Supplementary Note: Serial substitutions in a helical minibinder directed at a PepSY-like domain protein

The target is a putative beta-lactamase-inhibitor-like PepSY-like domain-containing protein from Chitinophagaceae.

Target sequence: MIDLSFIKTTIMKELLLTMVITSASLAAFSQKLAANKVPQAVKSGLSKSHPNITATWEWEEKNYEANFKEDGRAMSCVLNKQGTILETETIITLSELPQAAQTYLNTHYKGKKQKEIARIEKAGGETVYEVVLTGRELLFDAAGNFKEIEKEKKERD

Starting binder sequence: SEEEDLREIERLRGILRGQVREFFRLLRELGELWARAKAAGERSLARYYRRQLREAGQETHDEIMRTIAKIFELLQ

Every structure described here, and every gain, loss or absence of change, is a computational estimate and not a measurement.

Trial 1. Checked E2I/L27V/F72Y in silico; the combination looks like a wash, and the starting design remains the template. E2 and L27 sit in helix 1 of the binder, F72 near the end of helix 2. I2 gives up the slight contact that E2 had with target L4 and K8. V27 keeps target F29 but loses S25. F72 lies against target M12, L15, L16 and M19, whereas Y72 holds only M12. The ring's added hydroxyl is polar, which may suit this oily patch less well, yet the predicted total does not move.

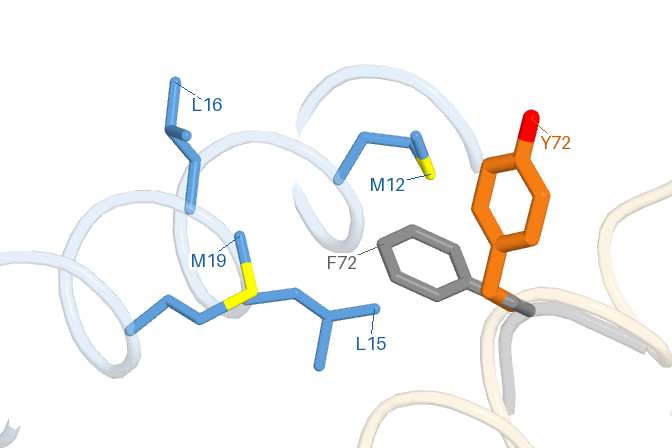
Close-up of F72Y, with the old side chain in gray, the new one in orange and target residues M12, L15, L16 and M19 in blue. Throughout, dashed lines are the polar contacts of just the one model drawn; a bond that most other predictions lack is treated as absent in the text.

Trial 2. Y49H/L53W/F72L is worth a look, because it is predicted not to move binding to the target; the template stands. All three positions are in helix 2. H49 loses a marginal contact with target G135. W53 is larger than leucine and reaches target L26 and S30 as well as F29, the one residue L53 touches. L72 keeps only L15 of the four target residues that F72 covers. A plausible reading is that the wider hydrophobic contact at 53 offsets the narrower one at 72.

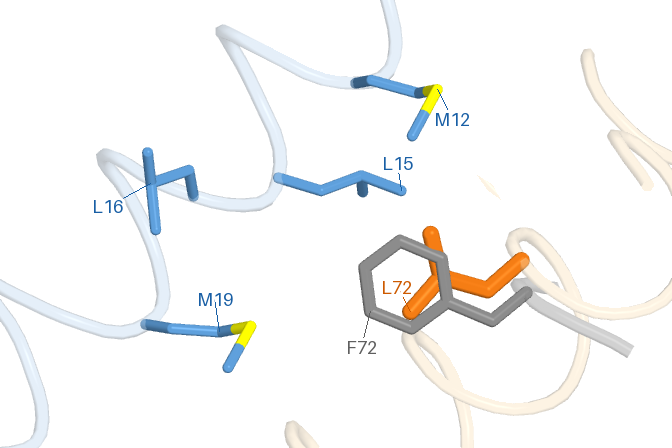
Close-up of F72L, with target residues M12, L15, L16 and M19.

Trial 3. The E10D/F24M variant's engagement with the target likely remains steady, so neither substitution is carried forward. Both residues belong to helix 1. E10 only grazes target I11, and the shorter D10 does not reach it. F24 packs against target I21, T22 and S25; M24 keeps S25 alone. Nearby, V20 picks up T22 and L27 picks up L26, which may compensate for what the aromatic ring gave.

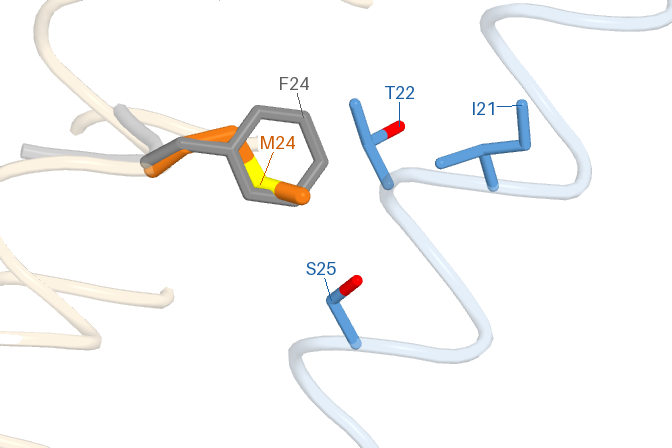
Close-up of F24M, with target residues I21, T22 and S25.

Trial 4. It is the E42P/R50W variant whose binding to the target is assessed here, and that binding is predicted to be on par with that of the template, which is kept. E42, in the loop between the helices, forms a salt bridge with target K151; P42 has no charge and makes no lasting contact. R50, in helix 2, pairs with target E58 and E65 and hydrogen-bonds to Q31. W50 does none of this. The binder also settles into a shifted pose in which F23 and L26 gain contact with target F29, perhaps enough to balance the lost charge pairs.

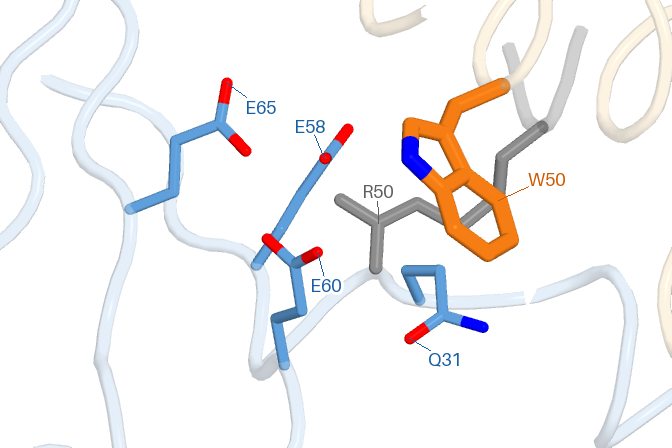
Close-up of R50W, with target residues Q31, E58, E60 and E65.

Trial 5. Flagging K38E/A40G/F72M: probably indistinguishable from the template, which is unchanged. K38 and A40 are near the end of helix 1. Position 38 has no steady target contact with either side chain. A40 hydrogen-bonds to target K151 through its backbone, and G40 loses that bond. M72 retains target M12 but not L15, L16 or M19. Methionine is still hydrophobic, which may be why the narrower contact costs nothing visible.

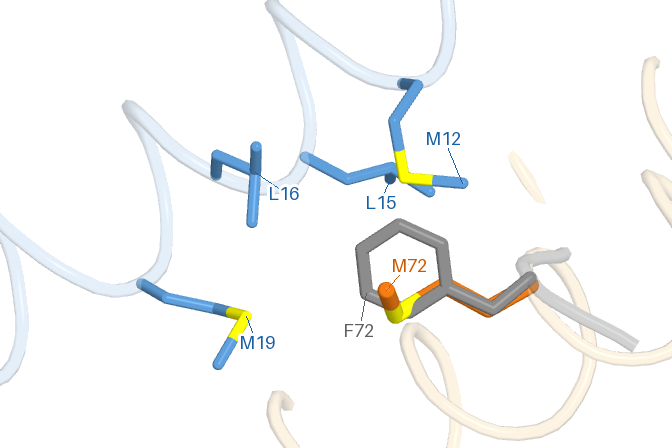
Close-up of F72M, with target residues M12, L15, L16 and M19.

Trial 6. Carrying Y48Q/L75T, the binder is, in relation to the template, unchanged in predicted binding, and the template is retained. Both residues are in helix 2. Y48 packs on target K115, E116 and V132; Q48 has only faint contact, and with different residues, E130, E137 and L139. L75 nestles against target K8, I11 and M12, which the smaller, more polar T75 merely grazes. W34 gains target F29, but that seems a modest return for two weakened positions, and the contacts do not really explain the even result.

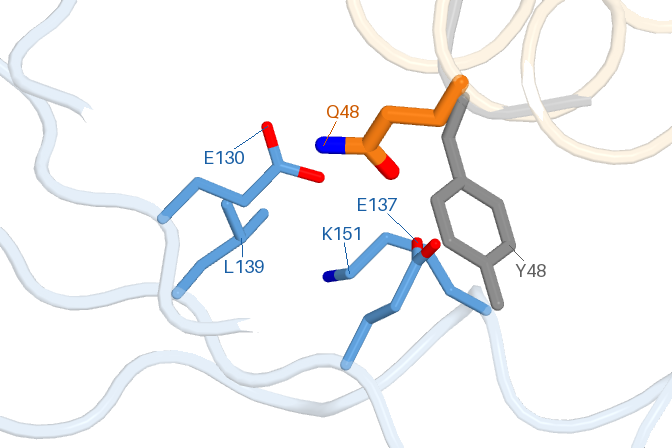
Close-up of Y48Q, the old binder laid onto the new pose, with target residues E130, E137, L139 and K151.

Trial 7. Checked L27T/E42K/Q58W in silico; it looks like a wash, and the template does not change. T27 in helix 1 keeps target F29 and drops S25, just as V27 did. K42 reverses the loop's charge, so the salt bridge with target K151 goes and the side chain rests on E137 instead. In helix 2, W58 makes firm contact with target L26, where Q58 had little. The added aromatic contact may offset the lost salt bridge, though the three changes cannot be separated.

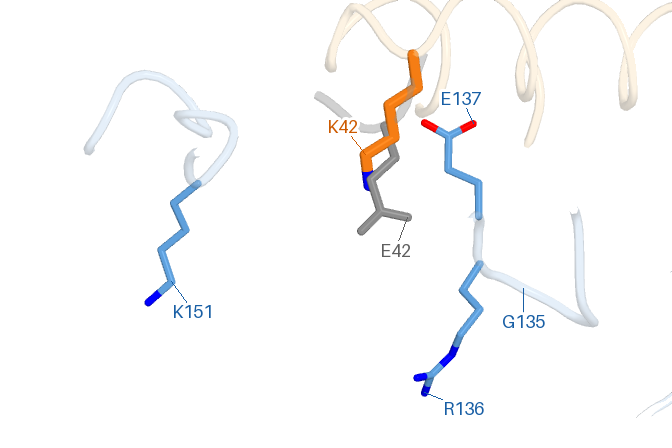
Close-up of E42K, with target residues G135, R136, E137 and K151.

Trial 8. L27V/E42S is worth a look, because it is predicted to improve binding to the target; both substitutions enter the template. V27 again holds target F29 without S25, while F23 takes up S25. In the loop, S42 exchanges the salt bridge with target K151 for a hydrogen bond to E130. W34 now meets target F29, and R43 meets V78. A small, uncharged, polar residue may suit the ground beside acidic E130 better than glutamate does, and neither P42 nor K42 formed this bond. The gain still belongs to the pair, since neither change was tried alone.

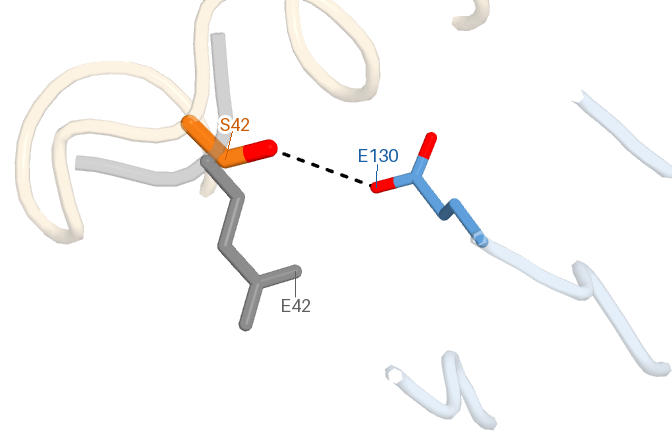
Close-up of E42S, the old binder laid onto the new pose, with target residue E130.

Trial 9. The A40S/A46G/F72M variant's engagement with the target likely intensifies, and all three substitutions join the template. S40, at the end of helix 1, lightly touches target I149 and E150. G46, in the loop, makes no steady contact, as A46 made none. M72 keeps target M12 and loses L15, L16 and M19, as it did in trial 5. The one clear gain is at S44, which now hydrogen-bonds to target E89. A more flexible glycine two residues away might help the loop adopt that arrangement, but no single change can be credited.

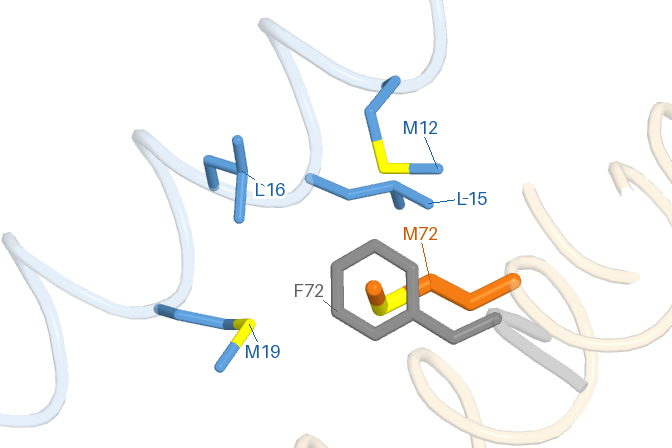
Close-up of F72M, with target residues M12, L15, L16 and M19.

Trial 10. It is the E10P/R13N/L45R variant whose binding to the target is assessed here, and that binding is predicted to be far weaker than that of the template, which stays. In helix 1, P10 loses a slight contact with target I11, and N13 loses both the packing on I11 and the salt bridge with E14 that R13 supplies. In the loop, R45 still lies on target E137 and bonds to E130 through its backbone. Hydrogen bonds from S42 to E130 and from S44 to E89 vanish. Proline tends to disrupt helices, so P10 may contribute, alongside the lost charge at 13.

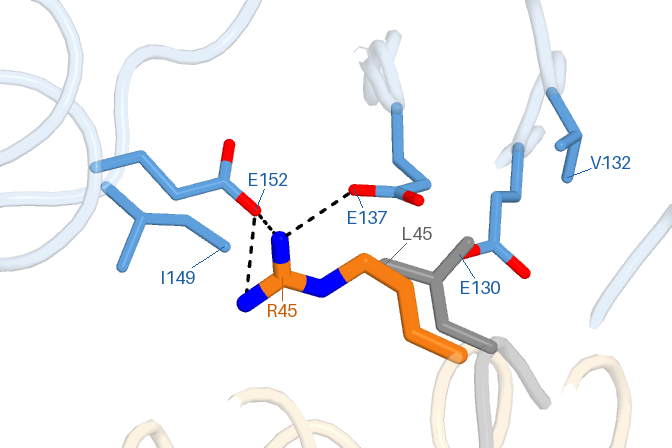
Close-up of L45R, with target residues E130, V132, E137, I149 and E152.

Trial 11. Flagging R51F/Q52R: probably much looser than the template, which is kept. R51, in helix 2, forms a salt bridge with target E116; F51 only skims that residue. Next to it, R52 gains a faint contact with target G135, where Q52 had none. S42 and S44 lose their hydrogen bonds to E130 and E89. An uncharged ring cannot replace the salt bridge, and here it finds no other partner, which may account for part of the drop.

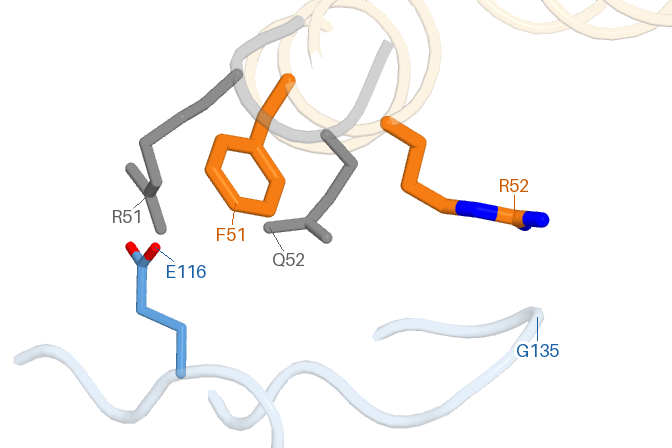
Close-up of R51F and Q52R, with target residues E116 and G135.

Trial 12. Carrying K38E/I71V, the binder is, in relation to the template, severely impaired in predicted binding, and neither change is adopted. K38 barely meets target E60, and E38 loses even that. In helix 2, V71 stays on target L15, as I71 does. Around the loop some contacts go, including L45 with E130 and R47 with S76, while others appear, such as a salt bridge from R43 to E60. K38E was also part of an even result in trial 5, on an earlier template. The contacts do not explain so large a loss.

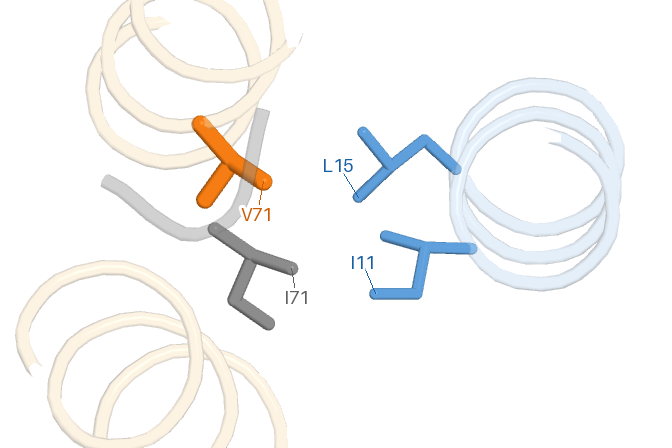
Close-up of I71V, with target residues I11 and L15.

Trial 13. Checked I9M/Y48H/I68M in silico; it looks like a binder downgrade, and the template holds. M9, in helix 1, only brushes target I11, on which I9 packs firmly. In helix 2, H48 keeps target E116 and V132, and M68 keeps L15, T18 and M19. Elsewhere S44 loses its hydrogen bond to E89 and R50 its contact with Q31. The weakened hydrophobic contact at position 9 is one possible cause, though the three changes are not separated.

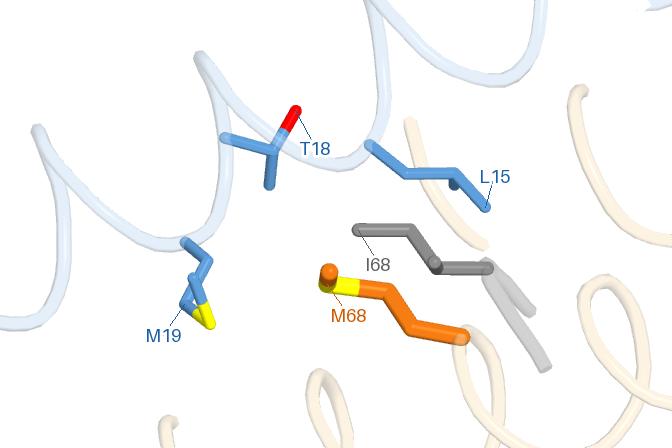
Close-up of I68M, with target residues L15, T18 and M19.

Trial 14. V20P/R43M/R50E is worth a look, because it is predicted to impair binding to the target badly; the template remains. P20, in helix 1, has only light contact with target T18 and T22. M43, in the loop, still packs on V78 and E87 but cannot form the salt bridge R43 makes with E87. R50 in helix 2 pairs with target E58, E60 and E65, and E50 puts a negative charge close to E58. Like charges repel, so this reversal is a likely contributor. The neutral W50 of trial 4 brought no such clash.

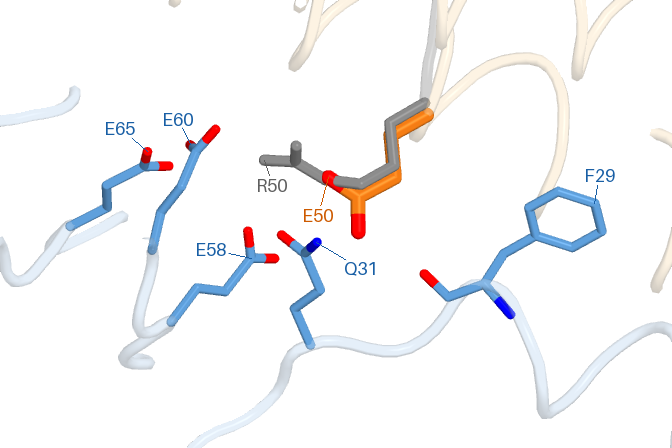
Close-up of R50E, with target residues F29, Q31, E58, E60 and E65.

Trial 15. The G31A/R51F/G57A variant's engagement with the target likely intensifies, and all three substitutions are carried forward. A31, in helix 1, packs on target F29, which G31 does not touch. F51 gives up the salt bridge with E116 but now lies on target T56, E58 and N67, a firmer placement than in trial 11. A57, in helix 2, grazes L26 much as G57 did. E29 gains a salt bridge with target K115, L30 reaches F29 and L33 reaches E137, while S42 and S44 lose their hydrogen bonds. Alanine favors helix more than glycine does, which may steady both helices, but the credit is shared.

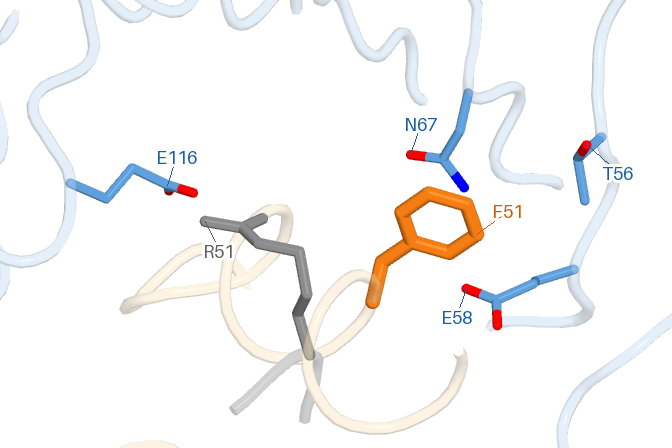
Close-up of R51F, with target residues T56, E58, N67 and E116.

Trial 16. It is the L6F/A57G variant whose binding to the target is assessed here, and that binding is predicted to be far weaker than that of the template, which is left as it was. L6, early in helix 1, packs on target L4; F6 turns up against I7 instead. G57 restores the original glycine, with the same slight contact at L26. The pose shifts, and the contacts of E29 with K115, L30 with F29 and L33 with E137 all disappear, though R43 and R50 gain salt bridges with acidic target residues. The bulkier ring may fit poorly beside L4, but A57G could also matter.

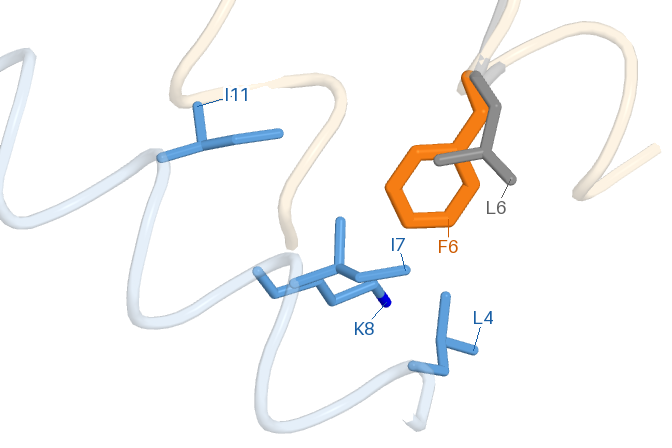
Close-up of L6F, the old binder laid onto the new pose, with target residues L4, I7, K8 and I11.

The best design overall is therefore the template set in trial 15. It differs from the starting design by L27V, G31A, A40S, E42S, A46G, R51F, G57A and F72M, and its binding is predicted to be far stronger than the starting design's.

Final binder sequence: SEEEDLREIERLRGILRGQVREFFRLVRELAELWARAKASGSRSLGRYYRFQLREAAQETHDEIMRTIAKIMELLQ

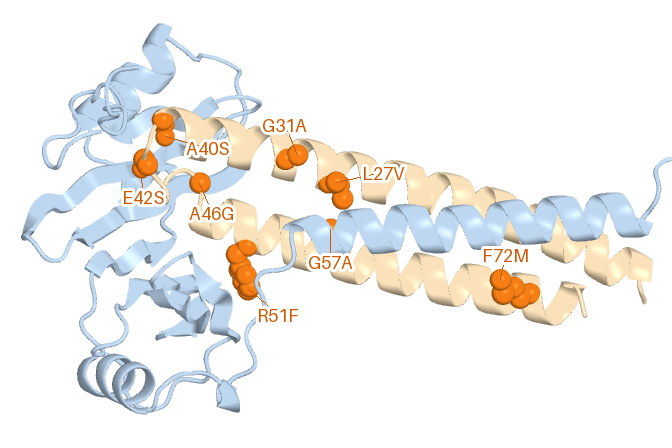
The whole final complex, target in pale blue and binder in pale orange, with the side chains that differ from the start shown as orange spheres.

Taken together, the predictions favor a binder with two kinds of surface. The first is hydrophobic and faces the target's helices. In the final model, L6 meets target L4, F23 and F24 cover the stretch from I21 to L26, V27, L30 and A31 gather on F29, and M65, I68, I71, M72 and L75 line the run from K8 to M19. These positions call for oily side chains, but not equally strictly: position 72 accepts tyrosine, leucine or methionine within combinations that hold or gain, and position 27 accepts valine or threonine. Phenylalanine at 6 is best avoided, with the caveat that it was tried only alongside A57G.

The second surface is basic and faces the target's acidic strands. R47 pairs with E65, E87 and E89, and R54 with E58, while R13 pairs with E14 on the helical side. Arginine suits these places. At position 50, a glutamate is a poor prospect near E58. Position 51 is less settled: phenylalanine appears in both a much weaker and a stronger combination, so its value seems to depend on its surroundings.

In the loop, a small polar residue at 42 and glycine at 46 belong to favored combinations, though neither was tested alone. Prolines within the helices, at 10 and 20, appear only in combinations predicted to be much weaker, and are sensibly avoided.